The target was an HTH arsR-type domain-containing protein from Roseibium.

Target sequence: MIGQTDPQPDACDVRPNSFEDLARVYRALGHPARLAILDNLANRSQACCGDIVRCLPLAQSTVSQHLNVLKEAGLLECRVEGRSCHYRINLSVLRQAVGASHDYLSAVSAAPDIPLVECLDQTGSDTGLIPAKETAFD

Starting binder: SLEYYRRRFEELLRRLPPFRARGYREFFEEAREEIRERGEEDEEELEIRLLRWAIDAMEGVLRNQ

Backbone model:
């Protein structure tokens, strides 16, 4: 019974933050320059240096700000080599965000066509067989 | 030359899906304006570097379709 005194992390059993995580990704992607940066990182040849800040002829502070937003959202990883920070896409996080976004938007866009009148039953199921309003033409 | 890279950039924009093409055009124009506002004597060289950066990405997009 001797041995481990590892502090156990508090088990924070809060609700999953899938909406919060997805919203964080959407906020990070909500700028045209950051979309262009991600396209470049995903599609560039290896002929350009790995340090995107040195490859862009823009103000270093502008590029760095965009990269930090993407990094704080988890979409980029930065590995420091000497004085340079080398960015790459965190493909695991990005692919999870693609899946979450697809699942969420597909579900919302596939919602049933609910009439404007209230039509609820106690089973919690809309059967669709009880029309809230029928079109009766004269 | 600058003219070569400008032609290549426009050629690739016509081949991209419209969403991507507008995105690259908007980004390029804003970046070119920033280069011009800095007023450095190497403006042409900076524009060439910007074009090469964009062209590399756009060629990759088309390659990965």
């Amino acid at each position: 019974m001797i041995g481990q005194t590892d502090p156990q992390p508090d088990a924070c059993d809060v609700r999953p933050n899938s909406f919060e995580d997805l919203a964080r990704v959407y906020r990070a992607l909500g700028h045209p320059a950051r979309l262009a940066i991600l396209d470049n990182l995903a599609n560039r040849s290896q002929a350009c240096c790995g340090d995107i800040v040195r490859c862009l002829p823009l103000a270093q502070s502008t590029v760095s700000q965009h990269l930090n937003v993407l990094k704080e959202a988890g979409l980029l990883e930065c590995r420091v080599e000497g004085r340079s920070c080398h960015y790459r896409i965190n493909l695991s996080v990005l692919r999870q965000a693609v899946g979450a976004s697809h699942d969420y938007l597909s579900a919302v866009s596939a919602a049933p066509d609910i009439p404007l009148v209230e039509c609820l039953d106690q089973t919690g199921s809309d059967t669709g067989l009880i029309p809230a309003k029928e079109t009766a033409f004269d | 030359s600058l003219e070569y890279y400008r032609r290549r950039f426009e050629e690739l924009l016509r081949r991209l899906p419209p969403f991507r093409a507008r995105g690259y055009r908007e980004f390029f124009e804003e970046a070119r304006e920033e280069i011009r506002e800095r007023g450095e004597e190497d403006e042409e060289e900076l524009e060439i570097r910007l074009l090469r950066w964009a062209i590399d990405a756009m060629e990759g997009v088309l390659r990965n379709q």

Every structure and effect reported here was computed, not measured.

## Round 1: Arg20

Alanine in place of the binder's Arg20 was predicted to reduce affinity. This helix 2 arginine had formed a salt bridge with the target's Asp39. Alanine has neither the reach nor the charge for that, which may explain why the variant could not be placed reliably.

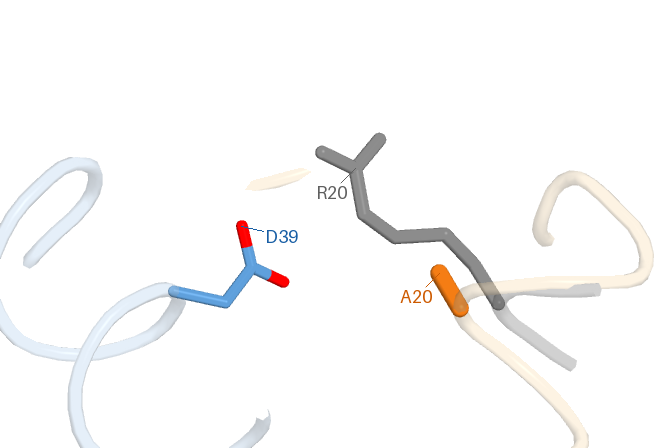
Alanine in place of Arg20 near Asp39, with the old side chain gray, the new one orange and target residues blue. Here and below, any dashes link polar atoms that lie close in one sampled model; the text goes by what most predictions agree on, which may be fewer bonds.

## Round 2: Ile35 and Gly60

With glutamate in place of Ile35 and isoleucine in place of Gly60, modelled binding was impaired. Ile35, in helix 2, had rested against the target's Pro57, while Gly60, in helix 3, grazed its Asn43. The new pose was uncertain, and either charge at a nonpolar contact or added bulk could have been responsible.

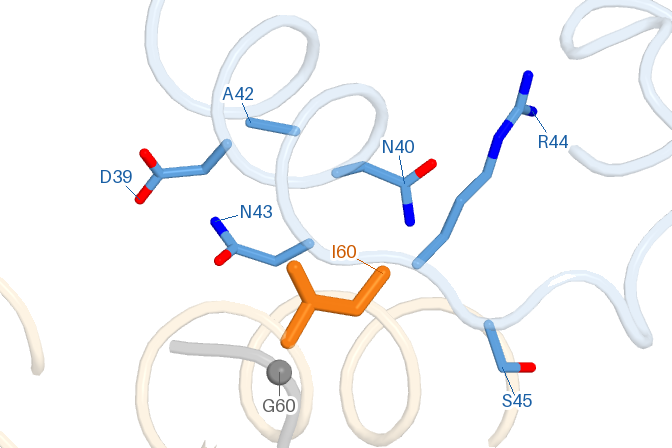
Isoleucine in place of Gly60, overlaid on the earlier pose, near target residues including Asn40, Asn43 and Ser45.

## Round 3: Phe27

A variant with methionine in place of Phe27 came out as a weaker predicted binder than the running best. The ring had covered the target's Ala33, Ala36 and Leu56. No dependable pose emerged, suggesting that hydrophobicity alone did not ensure a fit on this patch.

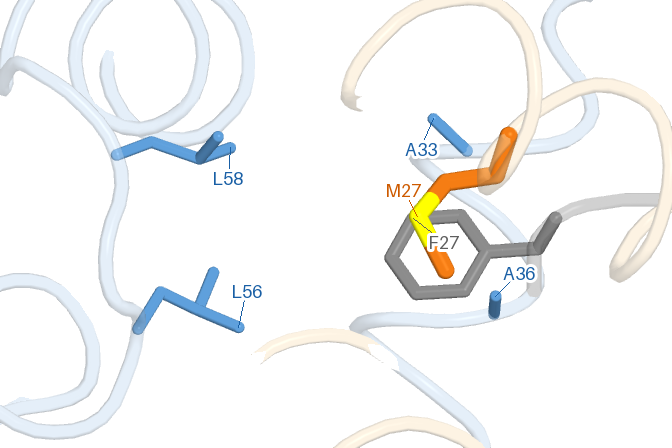
Methionine in place of Phe27, with the target's Ala33, Ala36, Leu56 and Leu58.

## Round 4: Arg63

With glutamine in place of Arg63, predicted affinity stood about level with the running best, which was retained. Arginine, late in helix 3, had hydrogen-bonded to the backbone of the target's Asn43, whereas glutamine only brushed its Ser45. That bond seemed dispensable.

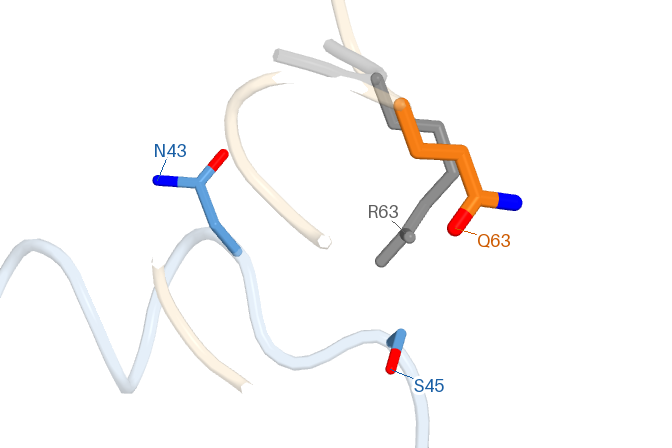
Glutamine in place of Arg63, with the target's Asn43 and Ser45.

## Round 5: Arg20 and Glu34

Glycine in place of Arg20, together with lysine in place of Glu34, was flagged for a large predicted affinity loss. Glu34, in helix 2, had touched the target's Leu58 and hydrogen-bonded to its Ala59 backbone. The variant reversed that charge and removed the salt bridge to the target's Asp39, leaving no trustworthy pose. The two effects could not be separated.

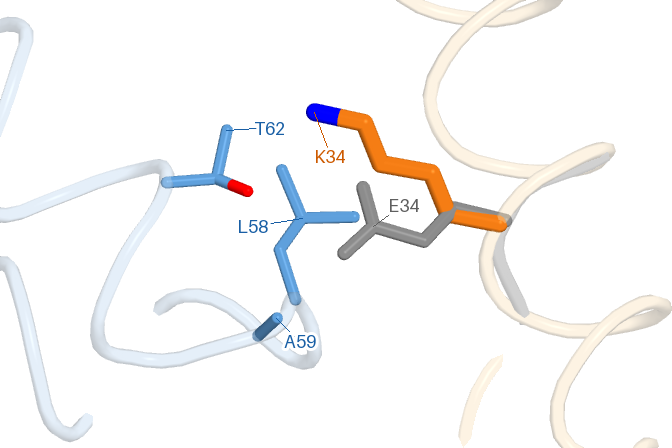
Lysine in place of Glu34, overlaid on the earlier pose, with the target's Leu58, Ala59 and Thr62.

## Round 6: Asp56 and Ala57

Serine in place of Asp56 plus tyrosine in place of Ala57 was predicted to reduce affinity. In helix 3, Asp56 had hydrogen-bonded to the side chain and backbone of the target's Ser45, and Ala57 had sat against its Asn40. The pose became unreliable, perhaps because serine was too short or tyrosine too large.

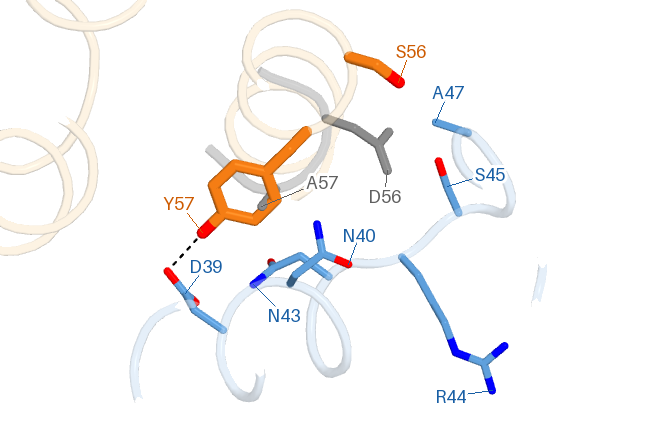
Serine in place of Asp56 and tyrosine in place of Ala57, near target residues including Asn40, Arg44 and Ser45.

## Round 7: Phe19

Methionine in place of Phe19 left modelled binding essentially unchanged and was not kept. The helix 2 phenylalanine had only grazed the target's Leu35, and methionine made no lasting contact, so there was probably little to lose.

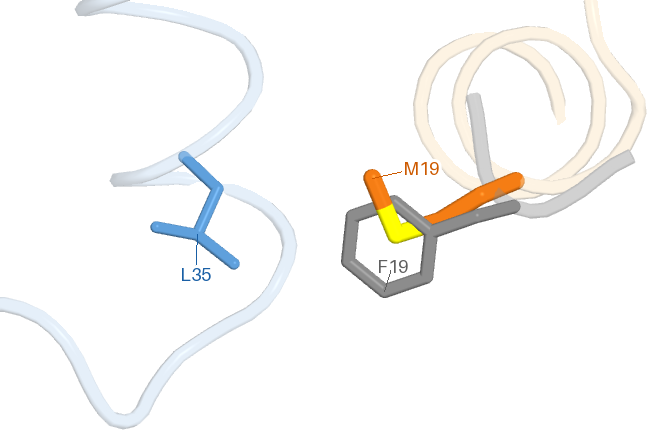
Methionine in place of Phe19, with the target's Leu35.

## Round 8: Glu34

Threonine in place of Glu34 gave a predicted binder neither clearly stronger nor weaker, so the running best stayed. Threonine still packed against the target's Leu58 but lost the bond to its Ala59 backbone. Apparently neither that bond nor the negative charge was essential.

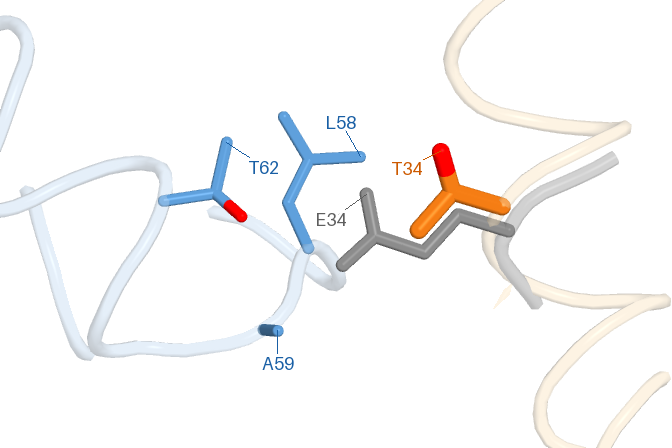
Threonine in place of Glu34, with the target's Leu58, Ala59 and Thr62.

## Round 9: Glu30

With methionine in place of Glu30, predicted affinity rose above the running best, and the swap was kept. Glutamate had made no stable target contact from helix 2, but methionine reached the target's Ala33, and the binder's Trp53 gained contact with its Ala36. A flexible nonpolar chain plausibly covered more of this hydrophobic patch.

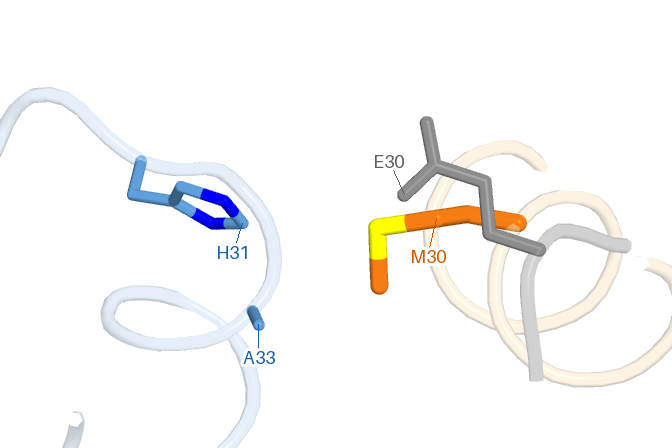
Methionine in place of Glu30, with the target's His31 and Ala33.

## Round 10: Ala57

Serine in place of Ala57 was flagged for a predicted affinity gain and carried forward. Serine preserved the packing against the target's Asn40 and added a hydrogen bond to it, while the binder's Trp53 lost its backbone bond to that residue. A small hydroxyl seemed a good partner for the amide.

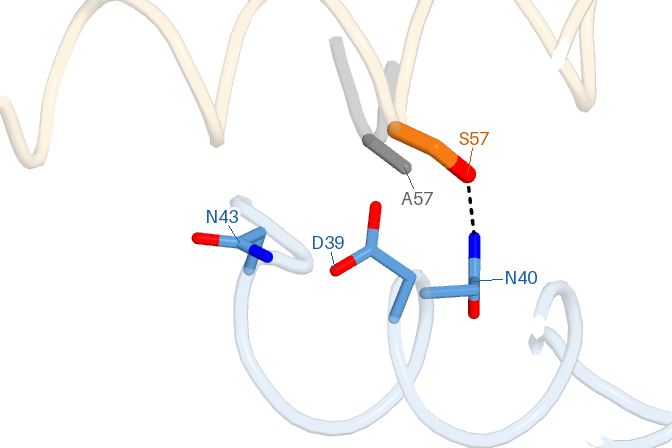
Serine in place of Ala57, with the target's Asp39, Asn40 and Asn43.

## Round 11: Gly60

Serine in place of Gly60 was predicted to reduce affinity sharply. Glycine had skimmed the target's Asn43, and serine lightly touched both Asn43 and Ser45. Those contacts hardly explained the drop, although this result and round 2 were both consistent with little room for a side chain.

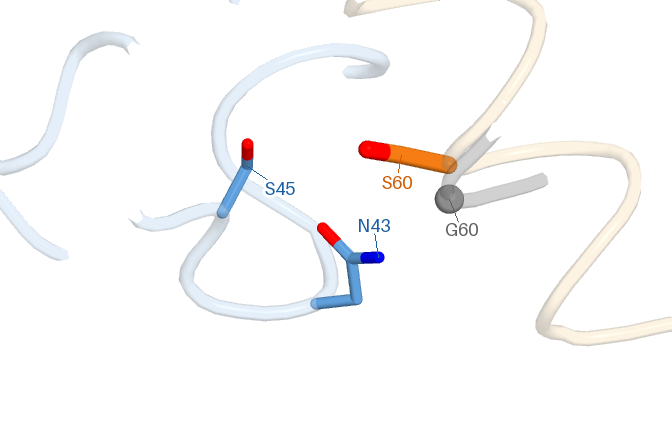
Serine in place of Gly60, with the target's Asn43 and Ser45.

## Round 12: Phe27 and Ala31

With valine in place of Phe27 and methionine in place of Ala31, modelled binding improved, and both were kept. Valine packed against the target's Pro32 and Ala36. Methionine took over the ring's contacts with target Ala33 and Leu56 and settled against Leu58, which alanine had only brushed. These helix 2 neighbors appeared to share the patch, though neither swap was tested alone.

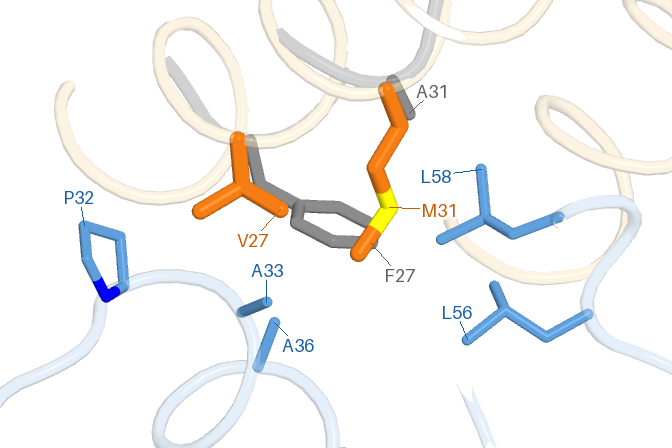
Valine in place of Phe27 and methionine in place of Ala31, with the target's Pro32, Ala33, Ala36, Leu56 and Leu58.

## Round 13: Arg49

Isoleucine in place of Arg49 made a much weaker predicted binder than the running best. This helix 3 position still touched the target's Pro57 but lost a hydrogen bond to its Arg54 backbone. The binder's Met31 also came away from target Ala33 and Leu56, so disturbed packing may have contributed.

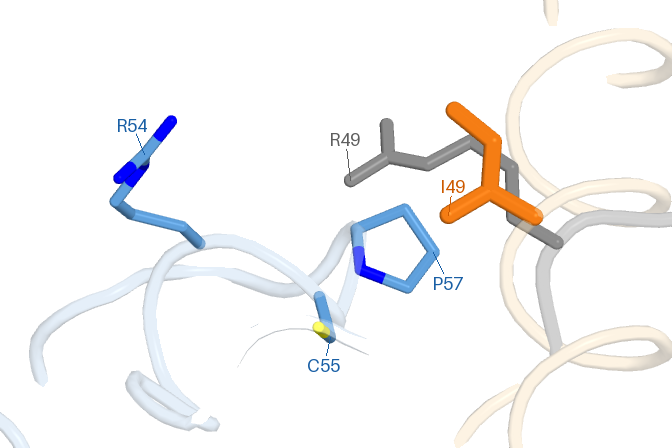
Isoleucine in place of Arg49, with the target's Arg54, Cys55 and Pro57.

## Round 14: Met31 and Trp53

With alanine in place of Met31 and phenylalanine in place of Trp53, predicted affinity fell far below the running best. Alanine retained only the contact with the target's Leu58. Phenylalanine, in helix 3, kept target Asn40 and Leu56 and gained Ile52, but lost Ala36, Ile37 and Cys55. Shrinking both side chains probably left the hydrophobic center underfilled.

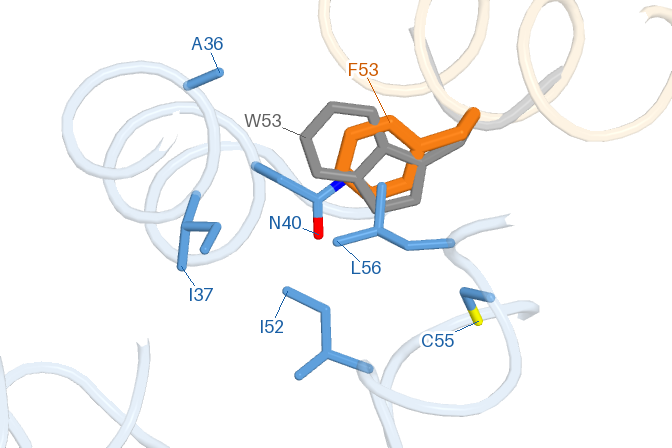
Phenylalanine in place of Trp53, with the target's Ala36, Ile37, Asn40, Ile52, Cys55 and Leu56.

## Round 15: Arg38

Phenylalanine in place of Arg38 was flagged for a large predicted affinity loss. From helix 2, arginine had lightly touched the target's Pro57, Leu58 and Ala59, whereas the ring only grazed its Thr62. The binder's Tyr24 and Leu46 also lost packing, hinting at a wider disturbance.

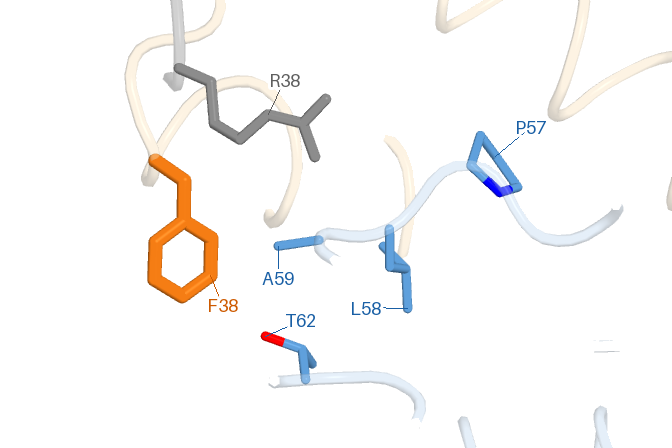
Phenylalanine in place of Arg38, with the target's Pro57, Leu58, Ala59 and Thr62.

## Round 16: Tyr24

Proline in place of Tyr24 was predicted to reduce affinity severely. Tyrosine had both packed against and hydrogen-bonded to the target's Asp39. Proline cannot supply that bond and may also have distorted helix 2. No credible pose remained.

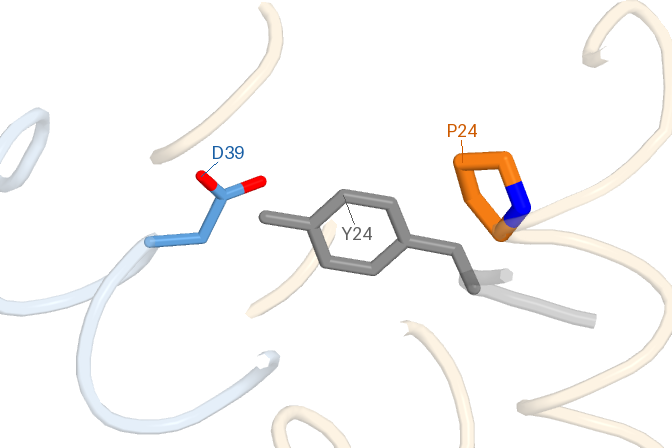
Proline in place of Tyr24, overlaid on the earlier pose, with the target's Asp39.

## Round 17: Glu34

With arginine in place of Glu34, modelled binding was badly impaired. By this stage glutamate packed against the target's Leu58 and hydrogen-bonded to its Thr62, and arginine only skimmed them. Since threonine had been tolerated earlier, length or positive charge seemed the likelier problem, which also fit the lysine in round 5.

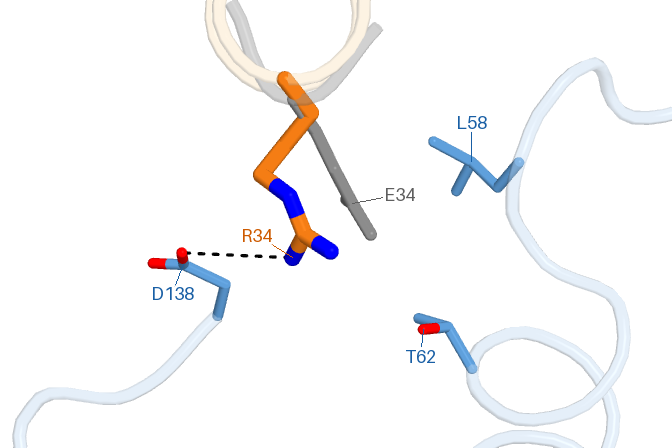
Arginine in place of Glu34, with the target's Leu58, Thr62 and Asp138.

## Round 18: Arg49 and Ala54

Isoleucine in place of Arg49, combined with leucine in place of Ala54, made a stronger predicted binder and became the running best. Isoleucine again touched the target's Pro57 without bonding to its Arg54, while the binder's Asp56 regained a bond to the target's Ser45 backbone.

Leucine was the only difference from round 13, yet neither it nor alanine made steady target contact. It may have supported helix 3 from within the binder, but it was never tested without Ile49.

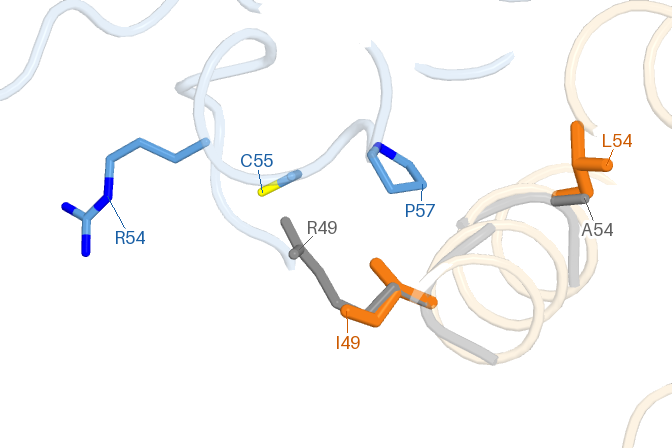
Isoleucine in place of Arg49 and leucine in place of Ala54, with the target's Arg54, Cys55 and Pro57.

## Round 19: Leu50

With glutamine in place of Leu50, predicted affinity dropped far below the running best. Leucine had packed against the target's Pro57 from helix 3, while glutamine held no stable contact. The pose shifted and the binder's Met30 and Met31 both left the target's Ala33, suggesting that this nonpolar contact helped seat the whole binder.

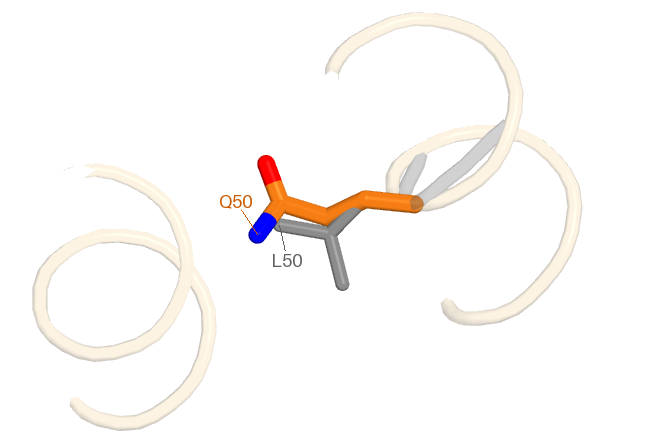
Glutamine in place of Leu50, with the old binder overlaid on the new pose and no target residue close enough to draw.

## What the predictions favored

The best design came from round 18 and carried Val27, Met30, Met31, Ile49, Leu54 and Ser57. It had a confidently modelled interface and far better predicted binding than the starting binder.

Final binder: SLEYYRRRFEELLRRLPPFRARGYREVFEMMREEIRERGEEDEEELEIILLRWLIDSMEGVLRNQ

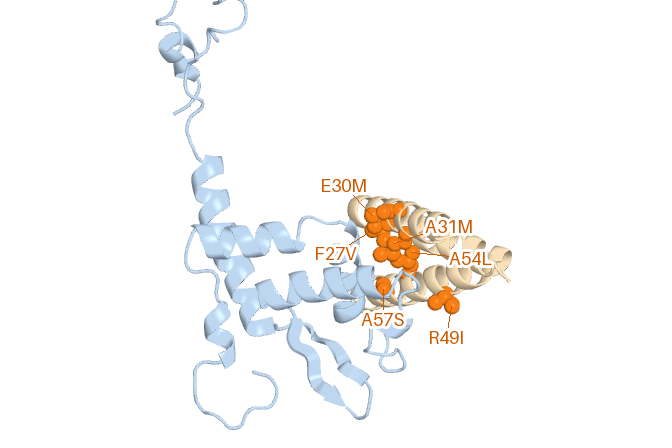
The final complex, with the target pale blue, the binder pale orange and side chains changed from the start as orange spheres.

The predictions favored a well-filled hydrophobic center, with the binder's Val27, Met30, Met31 and Trp53 covering the target surface around Ala33, Ala36, Leu56 and Leu58. The binder's Leu46, Ile49 and Leu50 supplied nonpolar packing against the target's Pro57, with Ile49 favored only alongside Leu54.

Around that center, they favored specific polar partners: the binder's Arg20 and Tyr24 for target Asp39, its small Ser57 for target Asn40, and its Asp56 for target Ser45, though Asp56 was never changed alone. Binder positions 19 and 63 tolerated the swaps tried.

On the binder, the predictions argued against removing the Asp39 partners, shrinking Met31 and Trp53 together, or making Leu50 polar. They also disfavored a side chain at position 60, a long positive one at 34 and an aromatic ring at 38.